# Reshaping a nanobody interface on a diatom fibronectin type-III protein

The starting design was a nanobody (VHH) that sat against the strands of a fibronectin type-III domain-containing protein from Bacillariophyta, using its three complementarity-determining regions (CDRs) and part of its framework. The structures and binding effects described here, however plausible, were computed and not measured.

Target sequence, possibly a single domain: MSASIPAGPKPELIEATETTISVEFKPISSIDKYELEWKQIEHQWDTKPVGSISLSVQGEGKLVTGEAIDLLPGMTYCVRSYCINSDGLKGTPGPELIIDTEQVGCTPKSEKSCGCIIQ

Starting nanobody: EVQVVESGGGLVQPGGSLRLSCAASGFTFDPDVPNVGWYRQAPGNQHERVAIITMSGSTHYPDSVKGRFTISRDNAKNTGYLQMNSLKSEDTAVYYCATLRRLGGPYLRRYWGQGTQVTVSS

Co-folded model of the target and the binder:
């Protein structure tokens, strides 16, 4: 029985800001579409709110990139992906990236424009 | 003590090159630094990310520097680098290195250097 949809790739961290987590992964052969899904660690995957976005392969040899948005600062998030086959069916979720968003108030020394403030 | 120190800035003519270094002490890159990034800020502007390199070696650049700047990391030396070629007056800024360090489990901390001035003028 060879027709199963593979598990989604584990997202790898590009960057975590106060309100976003950007990730990438190597696409799996013959899979052109993915779903990225995220939640706070304390929430369950089968309840709301769970954030999600559809992602597509952008070119041969390129990593798939995606961004979890509207996150709270200083919170722990779980991020995972699914493969979507050509019939639009979702496979099993892949391994999770578990990572914090950045705390409010960290910037380079020379400018307050990046949001650092006295707490 | 944990710190990050940039070096390599200076005055250069248009079309010139500089190589910035970002040395970490008090912690190690492998496996604890998922990304190293370079940022810049010119007077009157907000900070701009100009390069990111991940643990796996994937690199990301905005269009303004793509093809001219190259980020790299040497995990054995706990050092990141930014090779800047074909410099333009628009590249004049203070350049900051930031290392994103994993402290344990999901916890991250970003360590910034003090900044190094790059001035491109004829």
């Amino acid at each position: 029985m060879s027709a199963s949809i593979p598990a989604g790739p584990k997202p790898e961290l590009i960057e975590a800001t106060e309100t976003t987590i950007s990730v990438e992964f190597k696409p799996i052969s013959s899979i052109d579409k993915y779903e990225l899904e995220w939640k706070q660690i304390e929430h369950q995957w089968d309840t709301k709110p769970v954030g999600s976005i559809s992602l597509s392969v952008q070119g041969e040899g390129k990593l798939v990139t995606g961004e979890a948005i509207d996150l709270l600062p200083g919170m722990t998030y779980c991020v995972r992906s699914y493969c979507i086959n050509s019939d639009g069916l979702k496979g099993t979720p892949g391994p999770e990236l578990i990572i914090d968003t950045e705390q409010v108030g960290c910037t380079p020394k020379s400018e307050k424009s990046c949001g650092c403030i006295i707490q | 003590e944990v710190q990050v120190v940039e070096s390599g800035g200076g005055l250069v003519q248009p079309g010139g090159s500089l190589r910035l270094s970002c040395a970490a002490s008090g912690f190690t890159f492998d496996p604890d630094v998922p990304n190293v990034g370079w940022y810049r800020q010119a007077p009157g502007n907000q900070h701009e990310r100009v390069a990111i390199i991940t643990m796996s070696g994937s690199t990301h650049y905005p269009d303004s520097v793509k093809g001219r700047f190259t980020i790299s990391r040497d995990n054995a030396k706990n050092t990141g680098y930014l090779q800047m070629n074909s410099l333009k007056s628009e590249d004049t800024a203070v350049y900051y290195c930031a290392t994103l360090r994993r402290l344990g489990g999901p916890y991250l901390r970003r360590y910034w250097g003090q900044g190094t001035q790059v001035t491109v003028s004829s």

Numbering is sequential along each chain and follows no antibody scheme. Target Glu15 lay at the heart of the site, hydrogen-bonded to binder Asn35 and Tyr39 and salt-bridged to binder Arg49 and Arg110. CDR2 covered target Ile14 and Glu24, while Pro106 of CDR3 rested on target Thr76, Ile98 and Ile99. Framework residues His47, Tyr96 and Trp112 gathered around target Pro108.

Each variant was built on the best design so far, called the reference, and compared with it. All replacements were in the binder.

## The CDR loops across the target strands

The first variant carried p.Met55Ser, at a CDR2 methionine with no lasting target contact. It ranked better and became the reference. Serine made no stable contact either, but binder Ser56 gained a hydrogen bond to target Glu24 as binder His60 lost one. Binder Ile52 and Val2 also reached target Glu15 and Gln119, respectively. The benefit was probably indirect, through the way the loop settled.

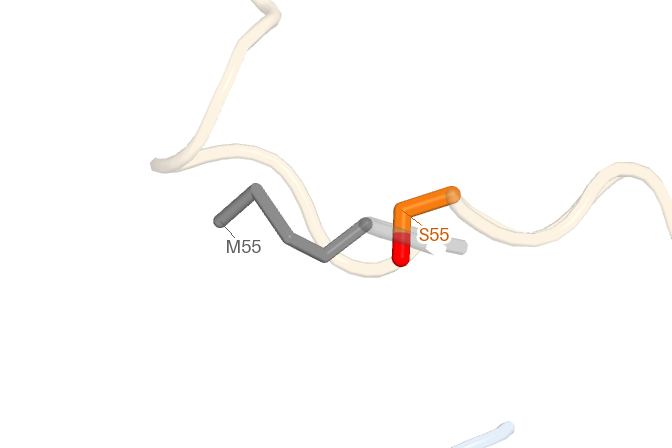
The site of p.Met55Ser, with the old side chain gray and the new one orange; target residues, blue in close-ups, are too distant to appear here. In every panel, a dashed line is a polar contact in that particular model; a bond that most other predictions lack is treated as absent in the text.

Next, p.Asn35His in CDR1 was paired with p.Tyr111Met in CDR3. The asparagine had hydrogen-bonded to the backbone of target Ile14, and the tyrosine had lain against target Ile117. Predicted affinity decreased sharply, and the binder could not be placed reliably. Histidine may have fitted poorly beside the target backbone, although either replacement could have been responsible.

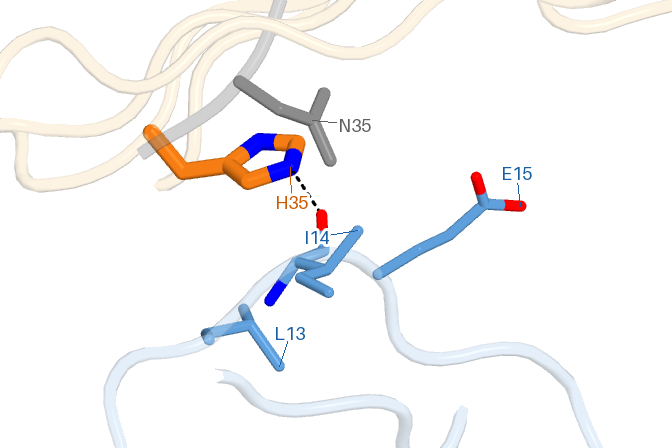
The p.Asn35His replacement beside target Leu13, Ile14 and Glu15.

The replacement p.Pro106Met removed the CDR3 ring that nestled against target Thr76, Ile98, Ile99 and Asp100, where the two backbones shared a hydrogen bond. This variant ranked far worse, with no convincing binding mode. Proline's compact, rigid ring probably held the loop on this patch in a way that a flexible chain could not.

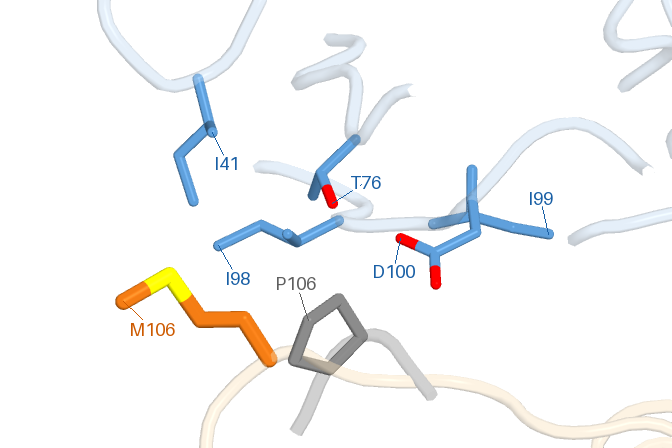
The p.Pro106Met replacement among target Thr76, Ile98, Ile99 and Asp100.

In CDR2, p.Ser58Pro replaced a hydrogen-bond partner of target Glu24. A large decrease in predicted affinity followed, and the arrangement of the complex became uncertain. Proline cannot donate a hydrogen bond, which likely cost the loop an attachment to the carboxylate.

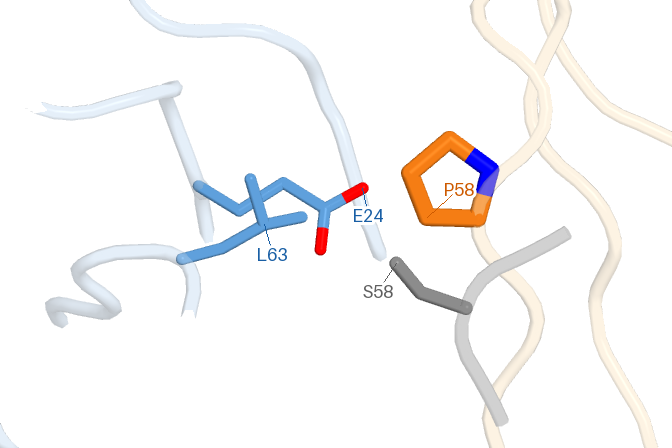
The p.Ser58Pro replacement near target Glu24 and Leu63.

Another variant combined p.Pro106Arg with p.Arg110Lys in CDR3. Pro106 had occupied the patch around target Ile99, while Arg110 had salt-bridged target Glu15 and Glu102 and contacted target Ala16, Cys116 and Ile117. The ranking was essentially unchanged, so the reference stayed. In a shifted pose, Arg106 lay along target residues 117 to 119, and Lys110 kept the bridge to target Glu102 and bonded to the backbone of target Cys114. New contacts with the target's tail may have offset those lost.

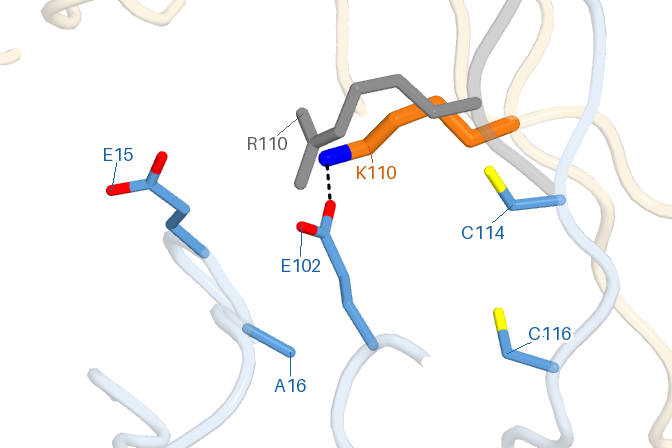
The p.Arg110Lys replacement with target Glu15, Ala16, Glu102, Cys114 and Cys116.

With p.Thr54Trp, a large ring replaced a CDR2 threonine that touched target Ile14 and hydrogen-bonded to target Glu24. The variant ranked far worse and yielded no dependable pose. Tryptophan was probably too bulky for this space, and it lacked the hydroxyl.

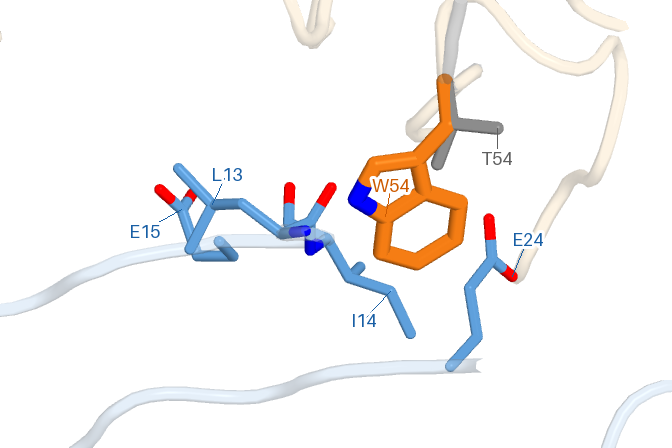
The p.Thr54Trp variant laid onto the reference pose, with target Leu13, Ile14, Glu15 and Glu24.

## Around the target's glutamates and Leu13

The pair p.Pro34Val and p.Arg110Asp altered a CDR1 contact with target Leu13 and the arginine bridging target Glu15 and Glu102. Predicted affinity decreased greatly. The binder moved, Val34 had no persistent partner, and Asp110 put a negative charge near target Glu102. Lost salt bridges and charge repulsion were the likeliest causes, although the aspartate was not tested alone.

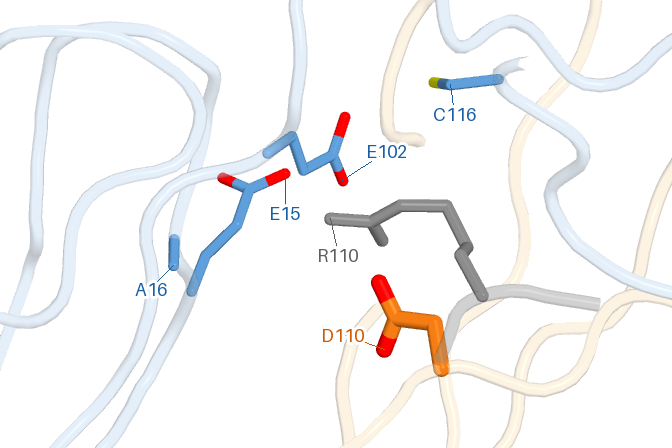
The p.Arg110Asp replacement with target Glu15, Ala16, Glu102 and Cys116.

On its own, p.Asn35Arg exchanged the amide bonded to the backbone of target Ile14 for a long, positive side chain. It ranked far worse, leaving no well-defined complex. Despite the nearby target Glu15, this position seemed to need a compact hydrogen-bonding group more than a charge, consistent with the histidine variant.

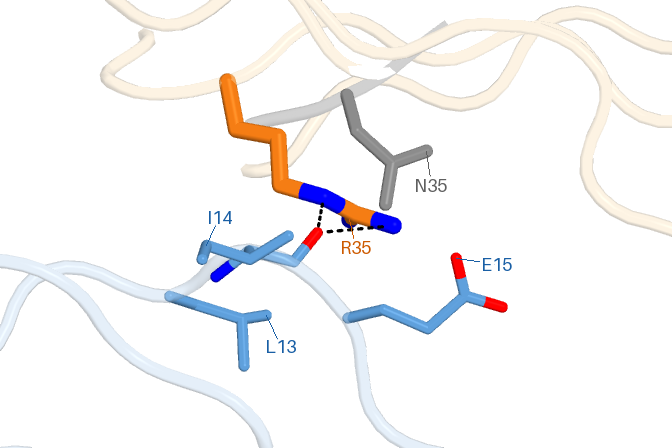
The p.Asn35Arg replacement beside target Leu13, Ile14 and Glu15.

Together, p.Ser58Met and p.Tyr111Phe removed the hydroxyls from the serine bonded to target Glu24 and the tyrosine resting on target Ile117. Predicted affinity decreased steeply, and no trustworthy pose emerged. Loss of the serine's bond was a plausible cause, but a contribution from Phe111 could not be excluded.

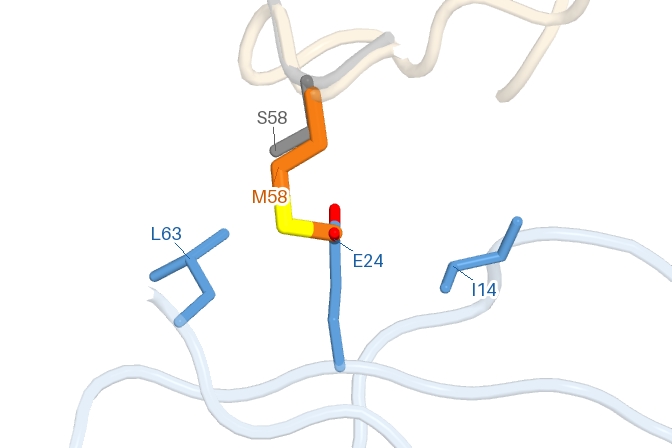
The variant containing p.Ser58Met laid onto the reference pose, with target Ile14, Glu24 and Leu63.

In CDR3, p.Leu108Met changed a leucine that lay against target Leu13 and Ile99. This variant ranked worse. Methionine retained only target Ile99, and as the pose shifted, binder Pro34 and Thr54 parted from target Leu13 and Ile14. Leucine's branched shape apparently spanned the hydrophobic surface better.

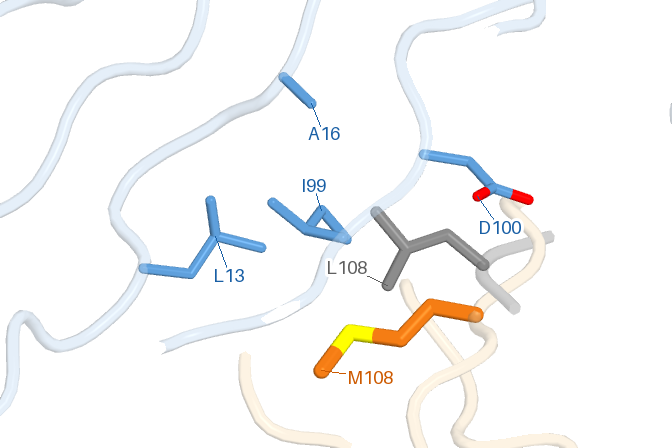
The p.Leu108Met replacement among target Leu13, Ala16, Ile99 and Asp100.

Also in CDR3, p.Leu100Val was combined with p.Arg102Tyr. The leucine had only grazed target Leu13, Glu15 and Ala16, and the arginine had brushed target residues 97 to 99. Predicted affinity held roughly steady, and neither replacement was kept. The binder repositioned, with Val100 against target Leu13 and Tyr102 hydrogen-bonded to target Lys10. Losses elsewhere, including binder Pro34's contact with target Leu13, may have cancelled these gains.

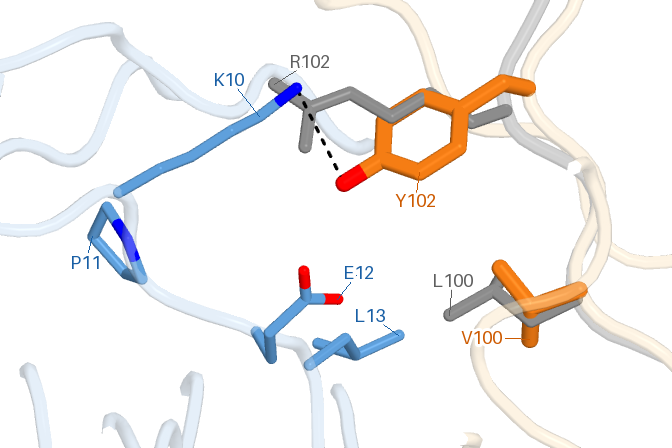
The p.Arg102Tyr and p.Leu100Val replacements, with the old binder laid onto the new pose beside target Lys10, Pro11, Glu12 and Leu13.

The replacement p.Ser58Phe put an aromatic ring in place of the hydroxyl bonded to target Glu24. It ranked far worse, and its placement was unresolved. Proline, methionine and phenylalanine differ widely in shape but all lack a side-chain donor, suggesting that serine's small polar group mattered.

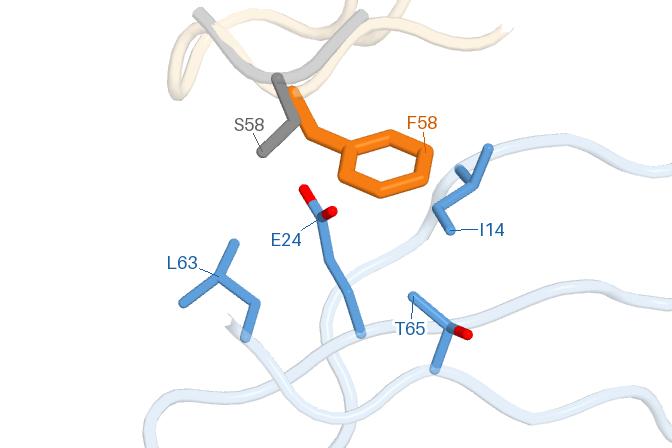
The p.Ser58Phe variant laid onto the reference pose, with target Ile14, Glu24, Leu63 and Thr65.

## CDR1 and the rim of the interface

One variant joined p.Pro34Val, at the contact with target Leu13, to p.Tyr107Ser, at a CDR3 residue that skimmed target Asp100. Predicted affinity increased, and both replacements entered the reference. Val34 still met target Leu13 and Ser107 still skimmed target Asp100, so the contacts neither explained the gain nor assigned it to one replacement.

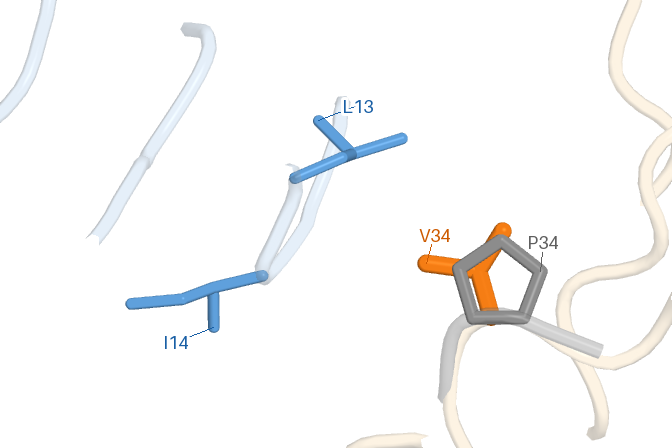
The p.Pro34Val replacement beside target Leu13 and Ile14.

The neighboring p.Val33Asp introduced a charge at a CDR1 position with no regular target partner. This variant ranked better and was adopted as the reference. Asp33 found no partner either, but binder Asn35 gained a bond to the backbone of target Leu13, and binder Tyr39 and Leu100 closed against target Glu15. Binder Val34 lost its contact with target Leu13, and binder Thr54 its bond to target Glu24. The aspartate may have acted by adjusting the loop's conformation.

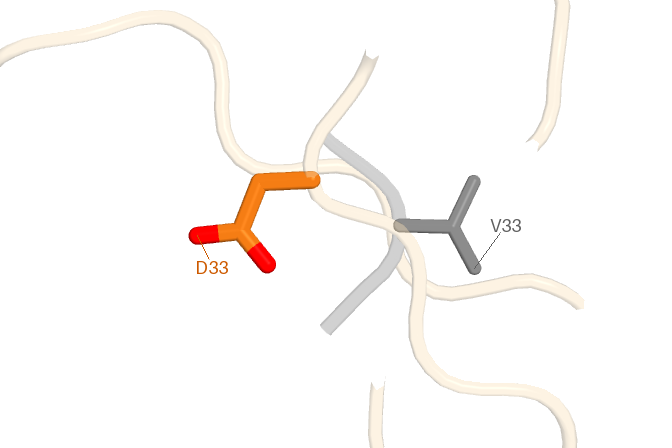
The site of p.Val33Asp, with no target residue near enough to be drawn.

## The CDR2 and CDR3 flanks

The replacements p.His60Val and p.Pro106Ala were made together. In this reference, His60 of CDR2 touched target Ile14 and hydrogen-bonded to target Glu24, while Pro106 occupied its patch around target Ile99. Predicted affinity decreased. Val60 kept the packing but lost the hydrogen bond, and Ala106 kept its backbone bond but no longer packed against target Thr76 or Asp100. Either loss could have contributed.

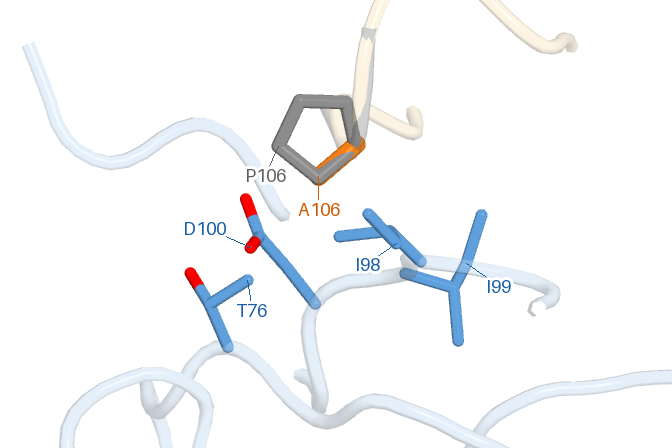
The p.Pro106Ala replacement among target Thr76, Ile98, Ile99 and Asp100.

Combining p.Pro106Gly with p.Arg110Ser removed the same proline ring and shortened the side chain bridging target Glu15 and Glu102. The result ranked far worse. Gly106 retained only the backbone bond to target Asp100, and Ser110 made only a hydrogen bond to target Glu102. These bonds apparently could not compensate for the missing packing and salt bridges.

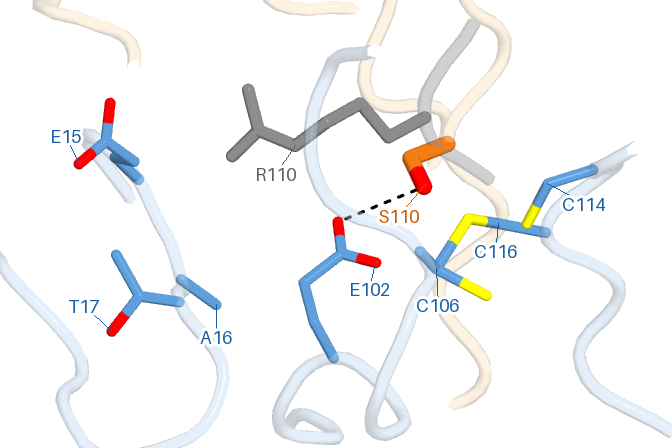
The p.Arg110Ser replacement with target Glu15, Ala16, Glu102, Cys106 and Cys114.

With p.His60Tyr, a larger polar ring replaced the histidine contacting target Ile14 and Glu24. The variant ranked about level with the reference and was not retained. Tyrosine preserved both the packing and the hydrogen bond and also reached target Thr65, suggesting that either ring could fill this role.

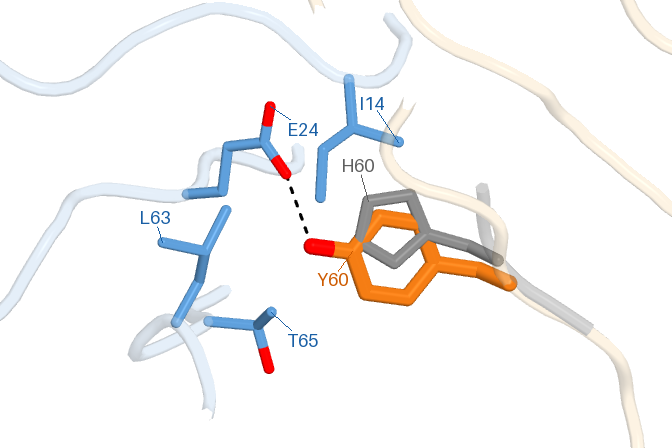
The p.His60Tyr replacement with target Ile14, Glu24, Leu63 and Thr65.

The replacement p.Tyr111Pro affected a CDR3 residue that now made only glancing contact with target Ser113. Predicted affinity decreased sharply. Pro111 scarcely reached target Ile117, and although binder Arg102 gained a salt bridge to target Glu12, binder Pro106 lost target Ile98 and Ile99, and binder Ile52 lost target Glu15. Proline's restricted backbone probably distorted the loop well beyond its own position.

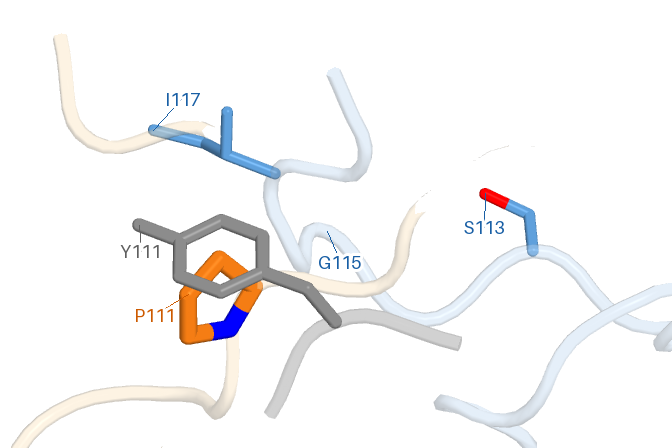
The p.Tyr111Pro replacement near target Ser113, Gly115 and Ile117.

## The interface as a whole

The best design carried p.Val33Asp, p.Pro34Val, p.Met55Ser and p.Tyr107Ser. It ranked far better than the start, and its interface was predicted with confidence.

Final nanobody: EVQVVESGGGLVQPGGSLRLSCAASGFTFDPDDVNVGWYRQAPGNQHERVAIITSSGSTHYPDSVKGRFTISRDNAKNTGYLQMNSLKSEDTAVYYCATLRRLGGPSLRRYWGQGTQVTVSS

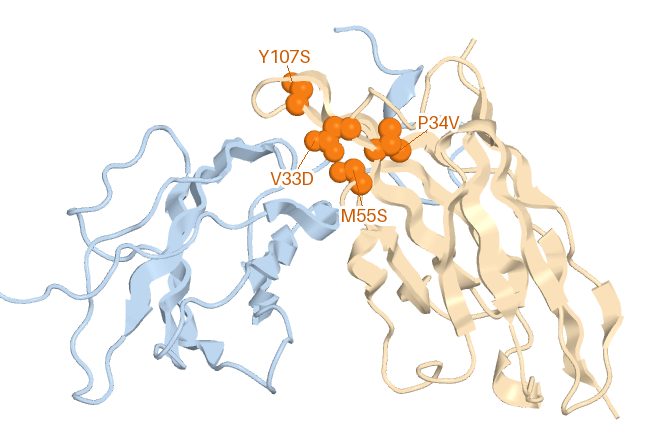
The final complex, with the target pale blue, the binder pale orange and the side chains that differ from the start as orange spheres.

The predictions favored a binder that met the target's glutamates with positive charges and hydrogen-bond donors. Binder Arg110 bridged target Glu15 and Glu102, supported at Glu15 by framework Tyr39 and Arg49, which were never varied. A compact amide at binder position 35 suited the target backbone, small hydroxyl residues at 54 and 58 suited the surface around target Ile14 and Glu24, and position 60 accepted histidine or tyrosine. Binder Pro106 and Leu108 supplied closely fitting hydrophobic contact around target Ile99.

The predictions disfavored bulk at binder positions 35 and 54, nonpolar residues at 58, methionine at 106 or 108, proline at 111, and variants that removed or reversed the charge at 110. The gains came at the rim, from variants that put small polar residues at positions with little target contact while preserving the central side chains.